# Changing a nanobody against a bacterial transcriptional regulator

The target is a transcriptional regulator from Nitrobacteraceae.

Target sequence: MVMDGKKPNIIERAIELAGGSEAALARATGLSQPLIHKAKNSGRAGPRLALAIHHFSNGKIPASEIRPDLWRRPQDVPPPAKQPEVAA

Starting nanobody, numbered sequentially along the chain: EVQLVESGGGLVQPGGSLRLSCTASGMSISDKSVGWYRQAPGNQRELAATILPAGGPLYADSVKGRFTISRDKNTVYLQMNSLKPEDTAVYYCHLAFLDSGGSIVKYWGQGTQVTVSS

A model of the two together, with the target as the first chain:
């Protein structure tokens, strides 16, 4: 359902900042469009999406606002990880 | 007053190049999303390329490898190489950011026509 007239949730704001579409946020975060779609509709995000949004937005959309259960303050959010080790 | 002024559009043959420019006035584009959307006849406006507040530039799959977005001071550029007829569109400069209250603020340029035709 289109949410005309409603205040955009924090994921919808991330979408707008990333380029205005779920595909744009997927590109900005490296995560799948179905995951982005689910997050947009719920206004909630898992830890990976919350971190990715924090980082590409330069903290303007802090992970601590998306997941206050995981990060109490913006400075508690870890910096972007360097290339991860190959998982087994 | 915030204004975005585009230039650099035109008519070019397939395989040619164009460089679009967008100069912002009334506000710094630093630490904001700035980029280019395009709209072809009969289509919805779509993102072509953007620079995010942090991290590298993003490109639509259809232009990746051919277009390069860059910024110098308060001007954003789109270098468009290897142009194809399907790149024909009006290209709009776009600025987006969050204000102090967390609301999205957006500005658009008036658009510049790019036509790729034999």

All structures and outcomes here come from a prediction model rather than from measurement, and real binding may differ.

1. Is P to A at position 53 expected to keep, gain or lose binding? It is likely to lose a great deal. The binder's P53, in the CDR2 loop, rests against target L17 and S57, and with alanine there the model cannot place the nanobody reliably. Proline offers both a nonpolar ring and a stiff backbone, and either may matter. The starting sequence remains the working design, the best so far and the basis for the next step.

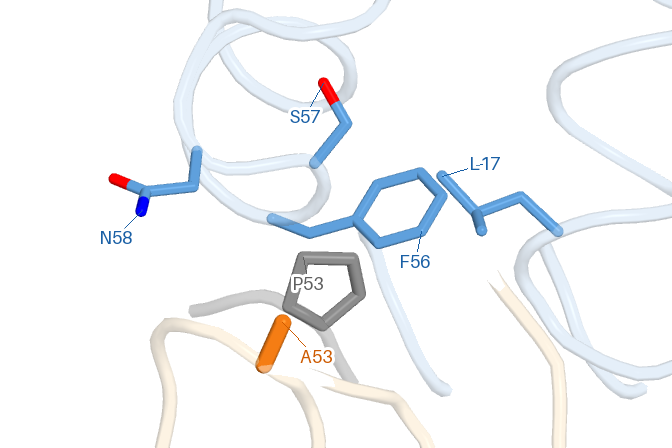
P to A at position 53 near target L17, F56, S57 and N58, with the old side chain gray, the new one orange and target residues blue. These views use one predicted model apiece and draw its polar contacts as dashes; the text counts only contacts that most of the models share.

2. What verdict describes the predicted effect of L to W at position 58 with L to Q at position 98? Decline, and a steep one. The binder's L58, in CDR2, lies against target R27 and A28, while L98, in CDR3, meets target R13, K60 and I61. The variant has no dependable binding arrangement. Tryptophan's bulk or glutamine's polarity could be responsible, and neither change is kept.

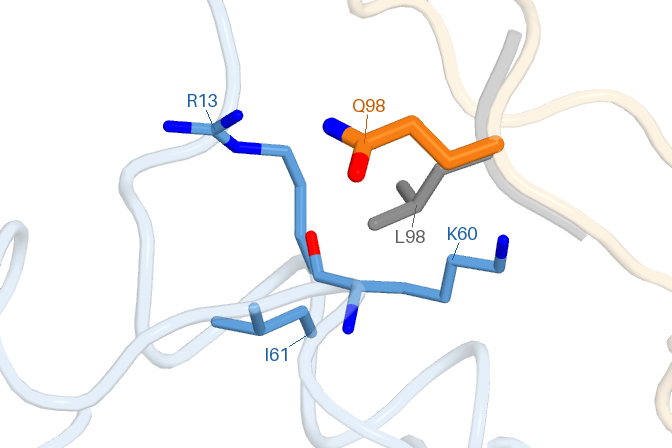
L to Q at position 98, overlaid on the working design's pose, with target R13, K60 and I61.

3. Would L to F at position 58 strengthen the binder's grip? No, the predicted grip is far weaker. Phenylalanine still touches target R27, but trades A28 for A23 and A24. Elsewhere, the binder's D31 loses its hydrogen bond to target N58. The broad ring seems to fit this helix less well than leucine does, so leucine stays.

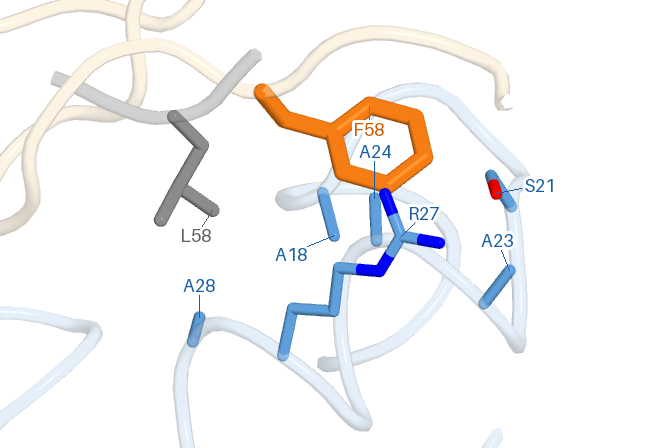
L to F at position 58, with target A18, S21, A23, A24, R27 and A28.

4. Are P to R at position 53 and G to D at position 102 predicted to strengthen or weaken binding? They are predicted to weaken it severely. In the working design, P53 meets target L17 and S57, and the backbone of G102, in CDR3, hydrogen bonds to target R13. No convincing complex emerges for the variant. Proline and glycine both shape loops, so replacing either could distort the binding surface. Both changes are dropped.

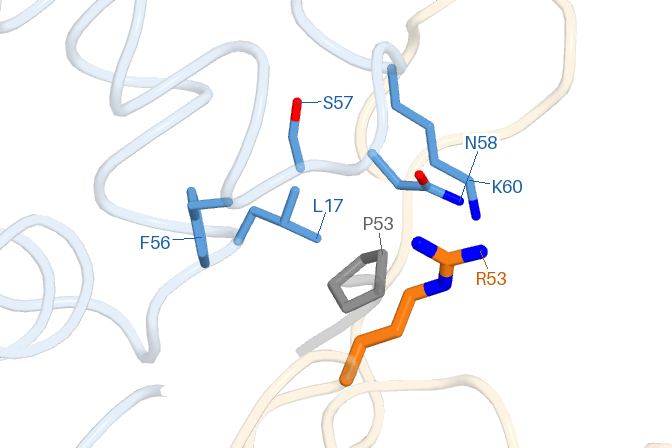
P to R at position 53, with target L17, F56, S57, N58 and K60.

5. Should we expect A to G at position 54 to keep, gain or lose binding? It is likely to keep it. This CDR2 residue forms a backbone-to-backbone hydrogen bond with target F56, which glycine preserves while giving up alanine's packing against F56 and N58. Elsewhere, the binder's D31 gains packing with target K60, while S33 loses it with target L17 and I104 with target R13. The methyl group appears dispensable, but with nothing gained overall, alanine stays.

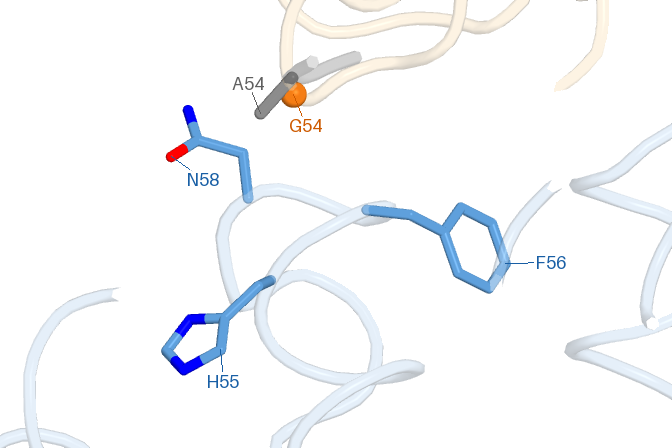
A to G at position 54, with target H55, F56 and N58.

6. What is predicted for D to R at position 31 with S to I at position 33? Decline, by a wide margin. In CDR1, D31 forms a salt bridge with target K60 and a hydrogen bond to target N58, while S33 hydrogen bonds to the backbone of target L17. Arginine reverses the charge beside a lysine, and isoleucine has no hydroxyl. Either could explain why the variant's placement becomes uncertain, and both are discarded.

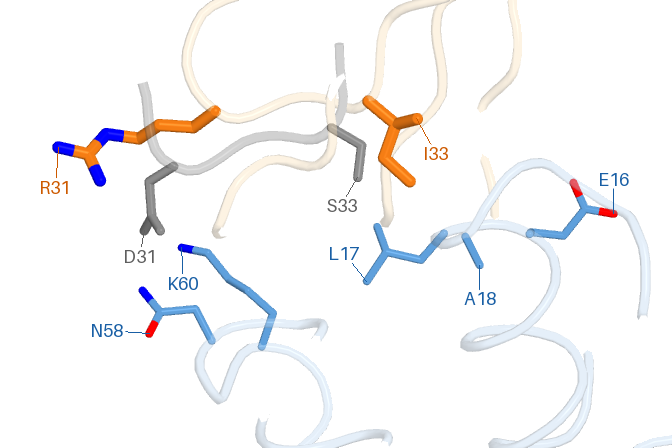
S to I at position 33 and D to R at position 31, with target E16, L17, A18, N58 and K60.

7. Would A to F at position 96 with F to W at position 97 tighten the grip? No, the modelled grip weakens greatly. These CDR3 residues only graze the target, A96 at E16 and L17, and F97 at L17. With both enlarged, the model finds no trustworthy fit, and the pair is set aside. A light contact may not leave room for a big ring, or the extra bulk may reshape the loop.

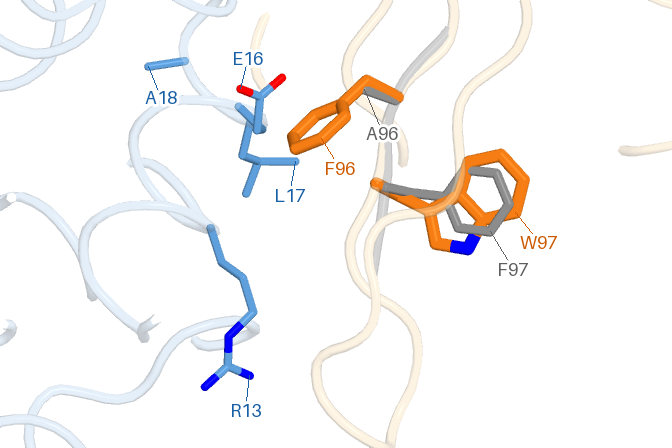
A to F at position 96 and F to W at position 97, overlaid on the working design's pose, with target R13, E16, L17 and A18.

8. Is L to K at position 98 predicted to strengthen or weaken binding? It is predicted to weaken it sharply. Leucine sits among target R13, K60 and I61, where it can use the isoleucine and the hydrocarbon stems of the two basic residues. Lysine would bring another positive charge into that group, which plausibly explains why no reliable complex appears. The working design keeps L98.

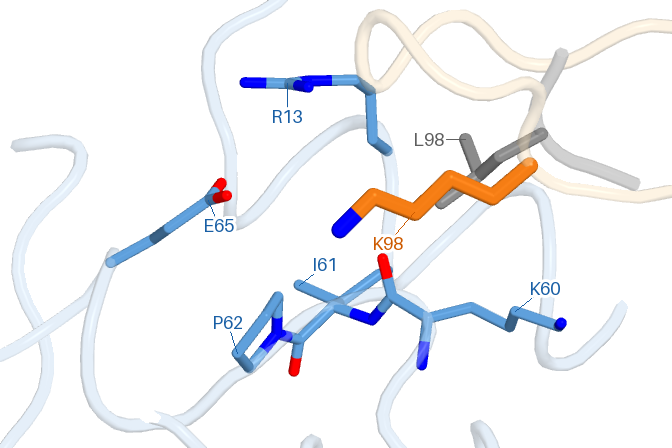
L to K at position 98, overlaid on the working design's pose, with target R13, K60, I61, P62 and E65.

9. Is T to D at position 50 with L to K at position 58 expected to keep, gain or lose binding? A large loss is likely. The binder's T50, in CDR2, brushes target A18, and L58 leans on target R27 and A28. With both charged, the model cannot settle on a placement. Burying aspartate beside an alanine could be costly, as could putting lysine near an arginine. Neither goes forward.

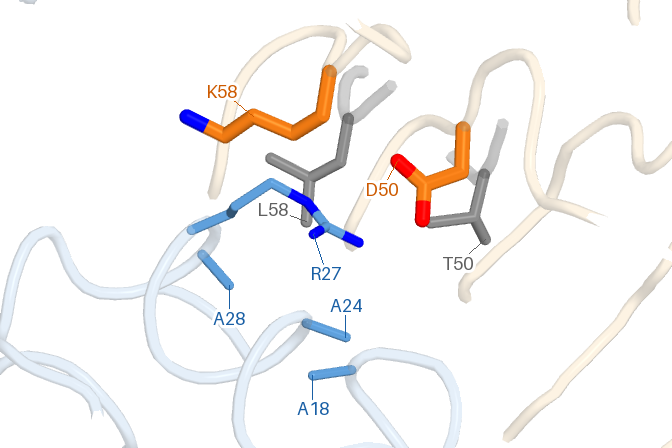
L to K at position 58 and T to D at position 50, with target A18, A24, R27 and A28.

10. Which word sums up the prediction for I to D at position 104? Decline, and a severe one. The binder's I104, in CDR3, lies along target R13 and E16, whereas the aspartate variant has no well-defined binding position. Aspartate might in principle pair with the arginine, but it removes nonpolar surface and brings a negative charge near the glutamate. Those costs seem to dominate, and isoleucine stays.

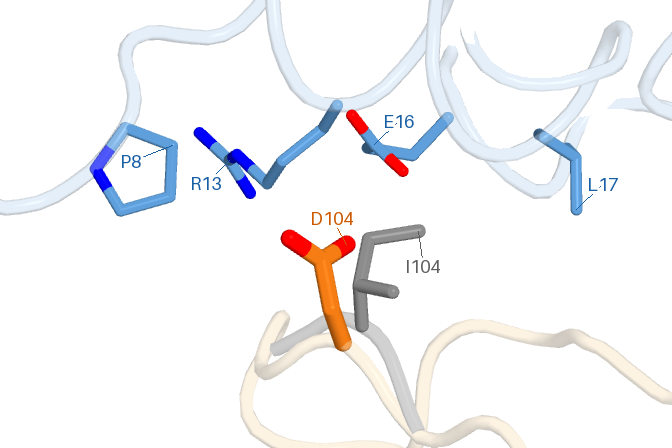
I to D at position 104, overlaid on the working design's pose, with target P8, R13, E16 and L17.

11. Would T to L at position 50 strengthen the binder's hold? Yes, predicted binding improves. Threonine makes only glancing contact with target A18, while the longer leucine sits snugly against it. An alanine's methyl group is a natural partner for a nonpolar side chain, and leucine probably closes a small gap there. L50 joins the working design.

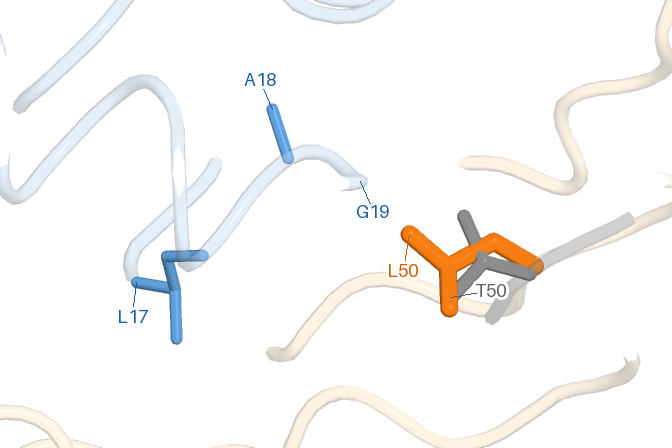
T to L at position 50, with target L17, A18 and G19.

12. Do P to G at position 57 and L to T at position 98 strengthen or weaken predicted binding? They weaken it greatly. Position 57, in CDR2, has no lasting target contact with either residue. At 98, leucine's packing gives way to faint contact with target R13, L17 and I61. The nanobody shifts, D31 loses its hydrogen bond and packing with target N58, and P53 leaves target L17. Threonine may be too short, though glycine could also loosen CDR2. Both are dropped.

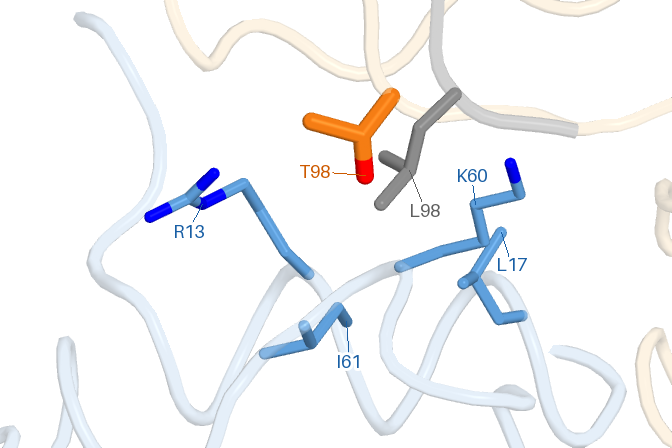
L to T at position 98, with target R13, L17, K60 and I61.

13. Is P to L at position 57 with A to V at position 96 likely to keep, gain or lose binding? It is predicted to gain. Valine presses against target L17, which alanine hardly reaches, while position 57 still has no steady partner. The binder's P53 adds packing with target F56, and D31 adds it with target K60 but loses its contacts with target N58. Modest extra bulk at 96 is a plausible cause, although replacing proline may also help CDR2 settle. Both changes carry forward.

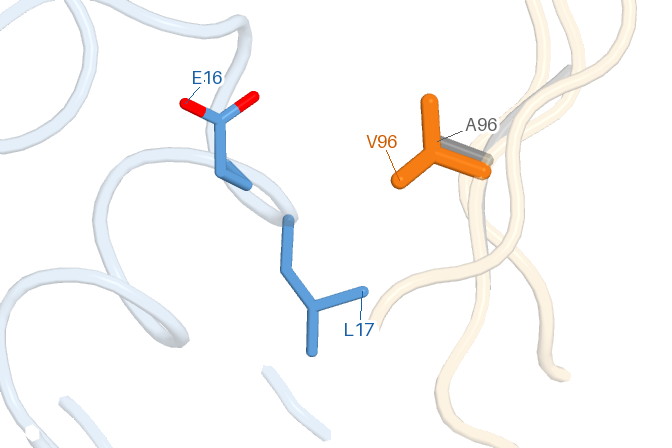
A to V at position 96, with target E16 and L17.

14. What effect on binding is expected from S to R at position 100? None. Neither serine nor arginine holds a consistent contact with the target from this CDR3 position, so the extra length and charge probably face solvent. The working design keeps serine.

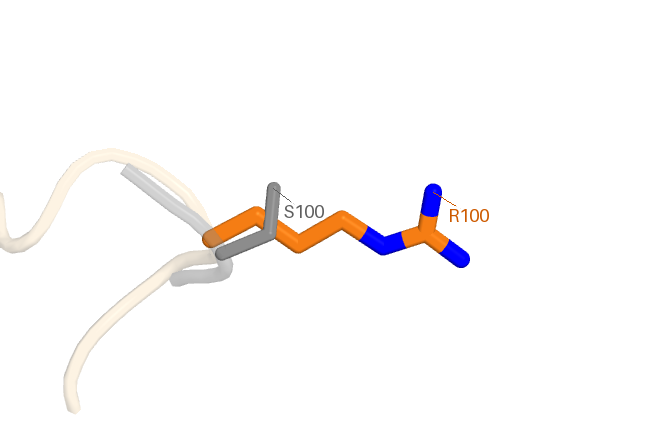
S to R at position 100, with no target residue close enough to be drawn.

15. Would L to N at position 58 with S to G at position 103 strengthen the grip? Yes, computed binding is stronger. Where leucine rests against target R27 and A28, asparagine hydrogen bonds to R27 and to the backbones of target A18 and A24. Position 103, in CDR3, has no stable target contact before or after. The binder's I104 picks up target P8, while V96 eases off target L17 and L98 off target K60. The new hydrogen bonds are an appealing explanation, but glycine's flexibility could contribute. Both changes enter the working design.

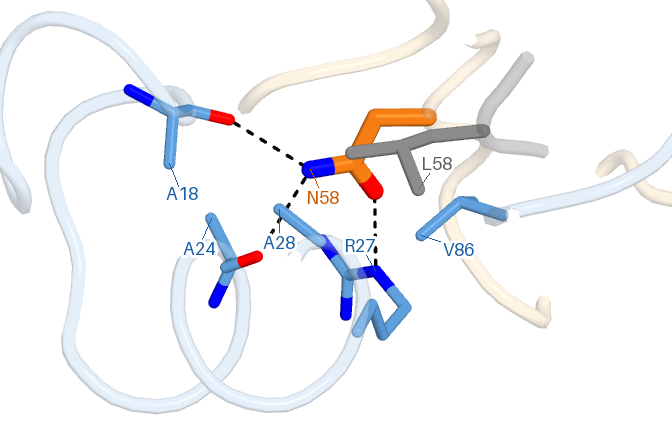
L to N at position 58, with target A18, A24, R27, A28 and V86.

16. Are N to L at position 58 and V to M at position 96 predicted to strengthen or weaken binding? They are predicted to weaken it. Leucine returns to target R27 and A28 without asparagine's hydrogen bonds, and the binder's Y59 loses its backbone bond to R27. Methionine reaches target G19, where valine only skims E16 and L17. Target L17 gains contact with the binder's P53 but loses L98, and I104 leaves target P8. This fits a useful role for asparagine, though methionine may share the blame. Neither change is kept.

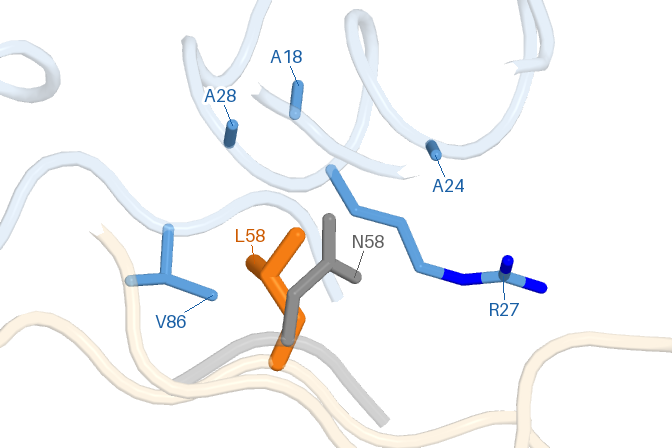
N to L at position 58, with target A18, A24, R27, A28 and V86.

17. Should L to K at position 52 with N to K at position 58 keep, gain or lose binding? A heavy loss is expected. The binder's L52, in CDR2, nestles among target A18, A28 and F56, with the binder's N58 making its hydrogen bonds nearby. The double lysine variant yields no credible complex. One charge would face a nonpolar patch and the other would approach target R27, so either could be harmful. The working design is unchanged.

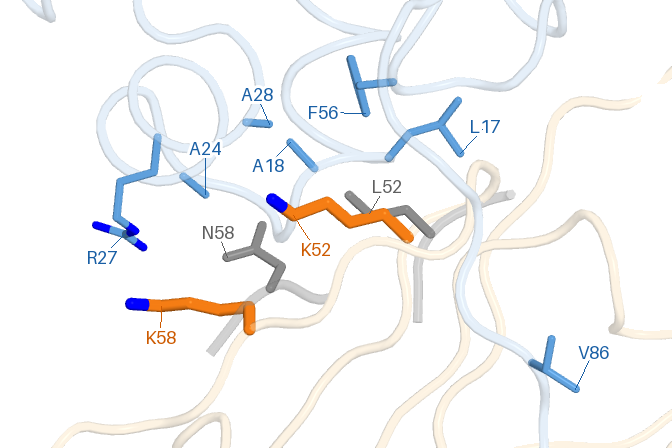
N to K at position 58 and L to K at position 52, with target L17, A18, A24, R27, A28, F56 and V86.

18. What verdict fits the prediction for L to I at position 52 with L to T at position 57? Decline. Isoleucine keeps contact with target F56 but loses A18 and A28, and threonine gives up L57's slight touch on target V86. Isoleucine branches closer to the backbone than leucine, which suggests that shape matters at 52 as well as greasiness. The change at 57 could also contribute, and both leucines stay.

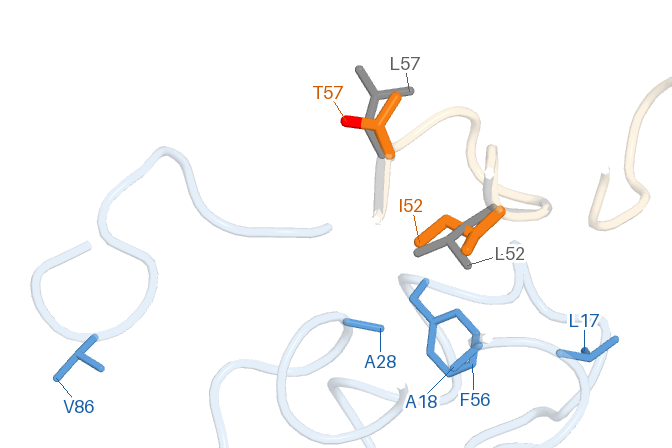
L to I at position 52 and L to T at position 57, with target L17, A18, A28, F56 and V86.

19. Would S to T at position 33 with L to P at position 57 firm up the grip? No, the predicted grip weakens. Threonine keeps the hydrogen bond to the backbone of target L17 and adds packing there, while proline loses the faint contact with target V86. The binder's P53 gains target L17, and L98 gains target K60. However, L50 comes away from target A18, and the binder's N58 loses its bonds to the backbones of A18 and A24. Proline may be constraining CDR2, or threonine may be nudging the interface. Neither is adopted.

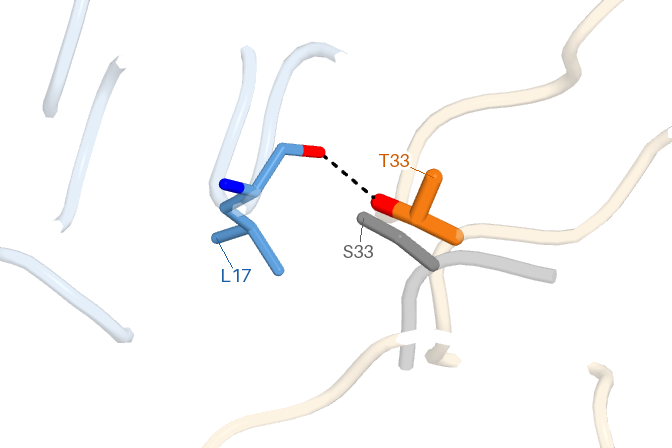
S to T at position 33, with target L17.

The best design overall is the one from step 15, which is predicted to bind far better than the start. It carries T to L at position 50, P to L at 57, L to N at 58, A to V at 96 and S to G at 103.

Final sequence: EVQLVESGGGLVQPGGSLRLSCTASGMSISDKSVGWYRQAPGNQRELAALILPAGGLNYADSVKGRFTISRDKNTVYLQMNSLKPEDTAVYYCHLVFLDSGGGIVKYWGQGTQVTVSS

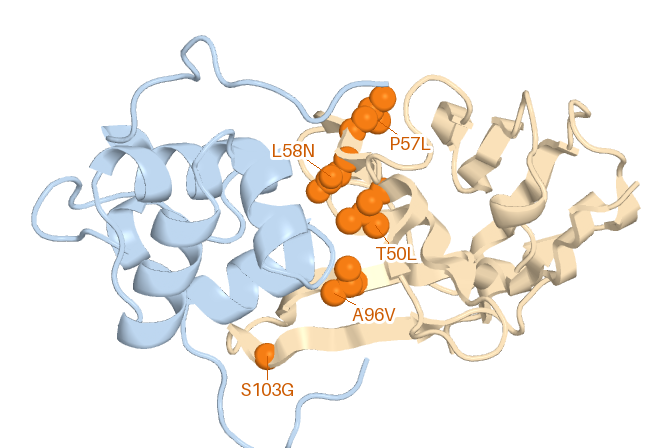
The whole final complex, with the target pale blue, the binder pale orange and the side chains that differ from the start as orange spheres.

So what does this target want from a binder? The predictions favor medium-sized nonpolar side chains against its helices. The binder's L50 covers target A18, L52 fits among target A18, A28 and F56, and P53 meets target F56 and S57. In CDR3, L98 lies against target R13, L17 and I61, and I104 against target M3, P8, R13 and E16. Single changes support the choices at 50, 53, 98 and 104 most directly.

Around that core, the predictions favor well-placed polar groups, many of them bonding to the target's backbone. The binder's S33 bonds to target L17, framework Y37 to target G19, and the binder's N58 to target A18, A24 and R27. D31 bonds to target N58 beside K60, and K106 forms a salt bridge with target E16. The binder's own backbone adds bonds at 54, 59 and 102. L57, N58, V96 and G103 arrive in pairs, so their separate contributions remain uncertain, while glycine at 54 and arginine at 100 make little difference.

The predictions argue against lysine at 98, aspartate at 104, alanine at 53 and phenylalanine at 58. With less certainty, because the changes come in pairs, they also discourage charges at 50, 52 and 58, arginine at 31 and bulky side chains at 96. On this surface, they favor a close fit and matched hydrogen bonds over added size or charge.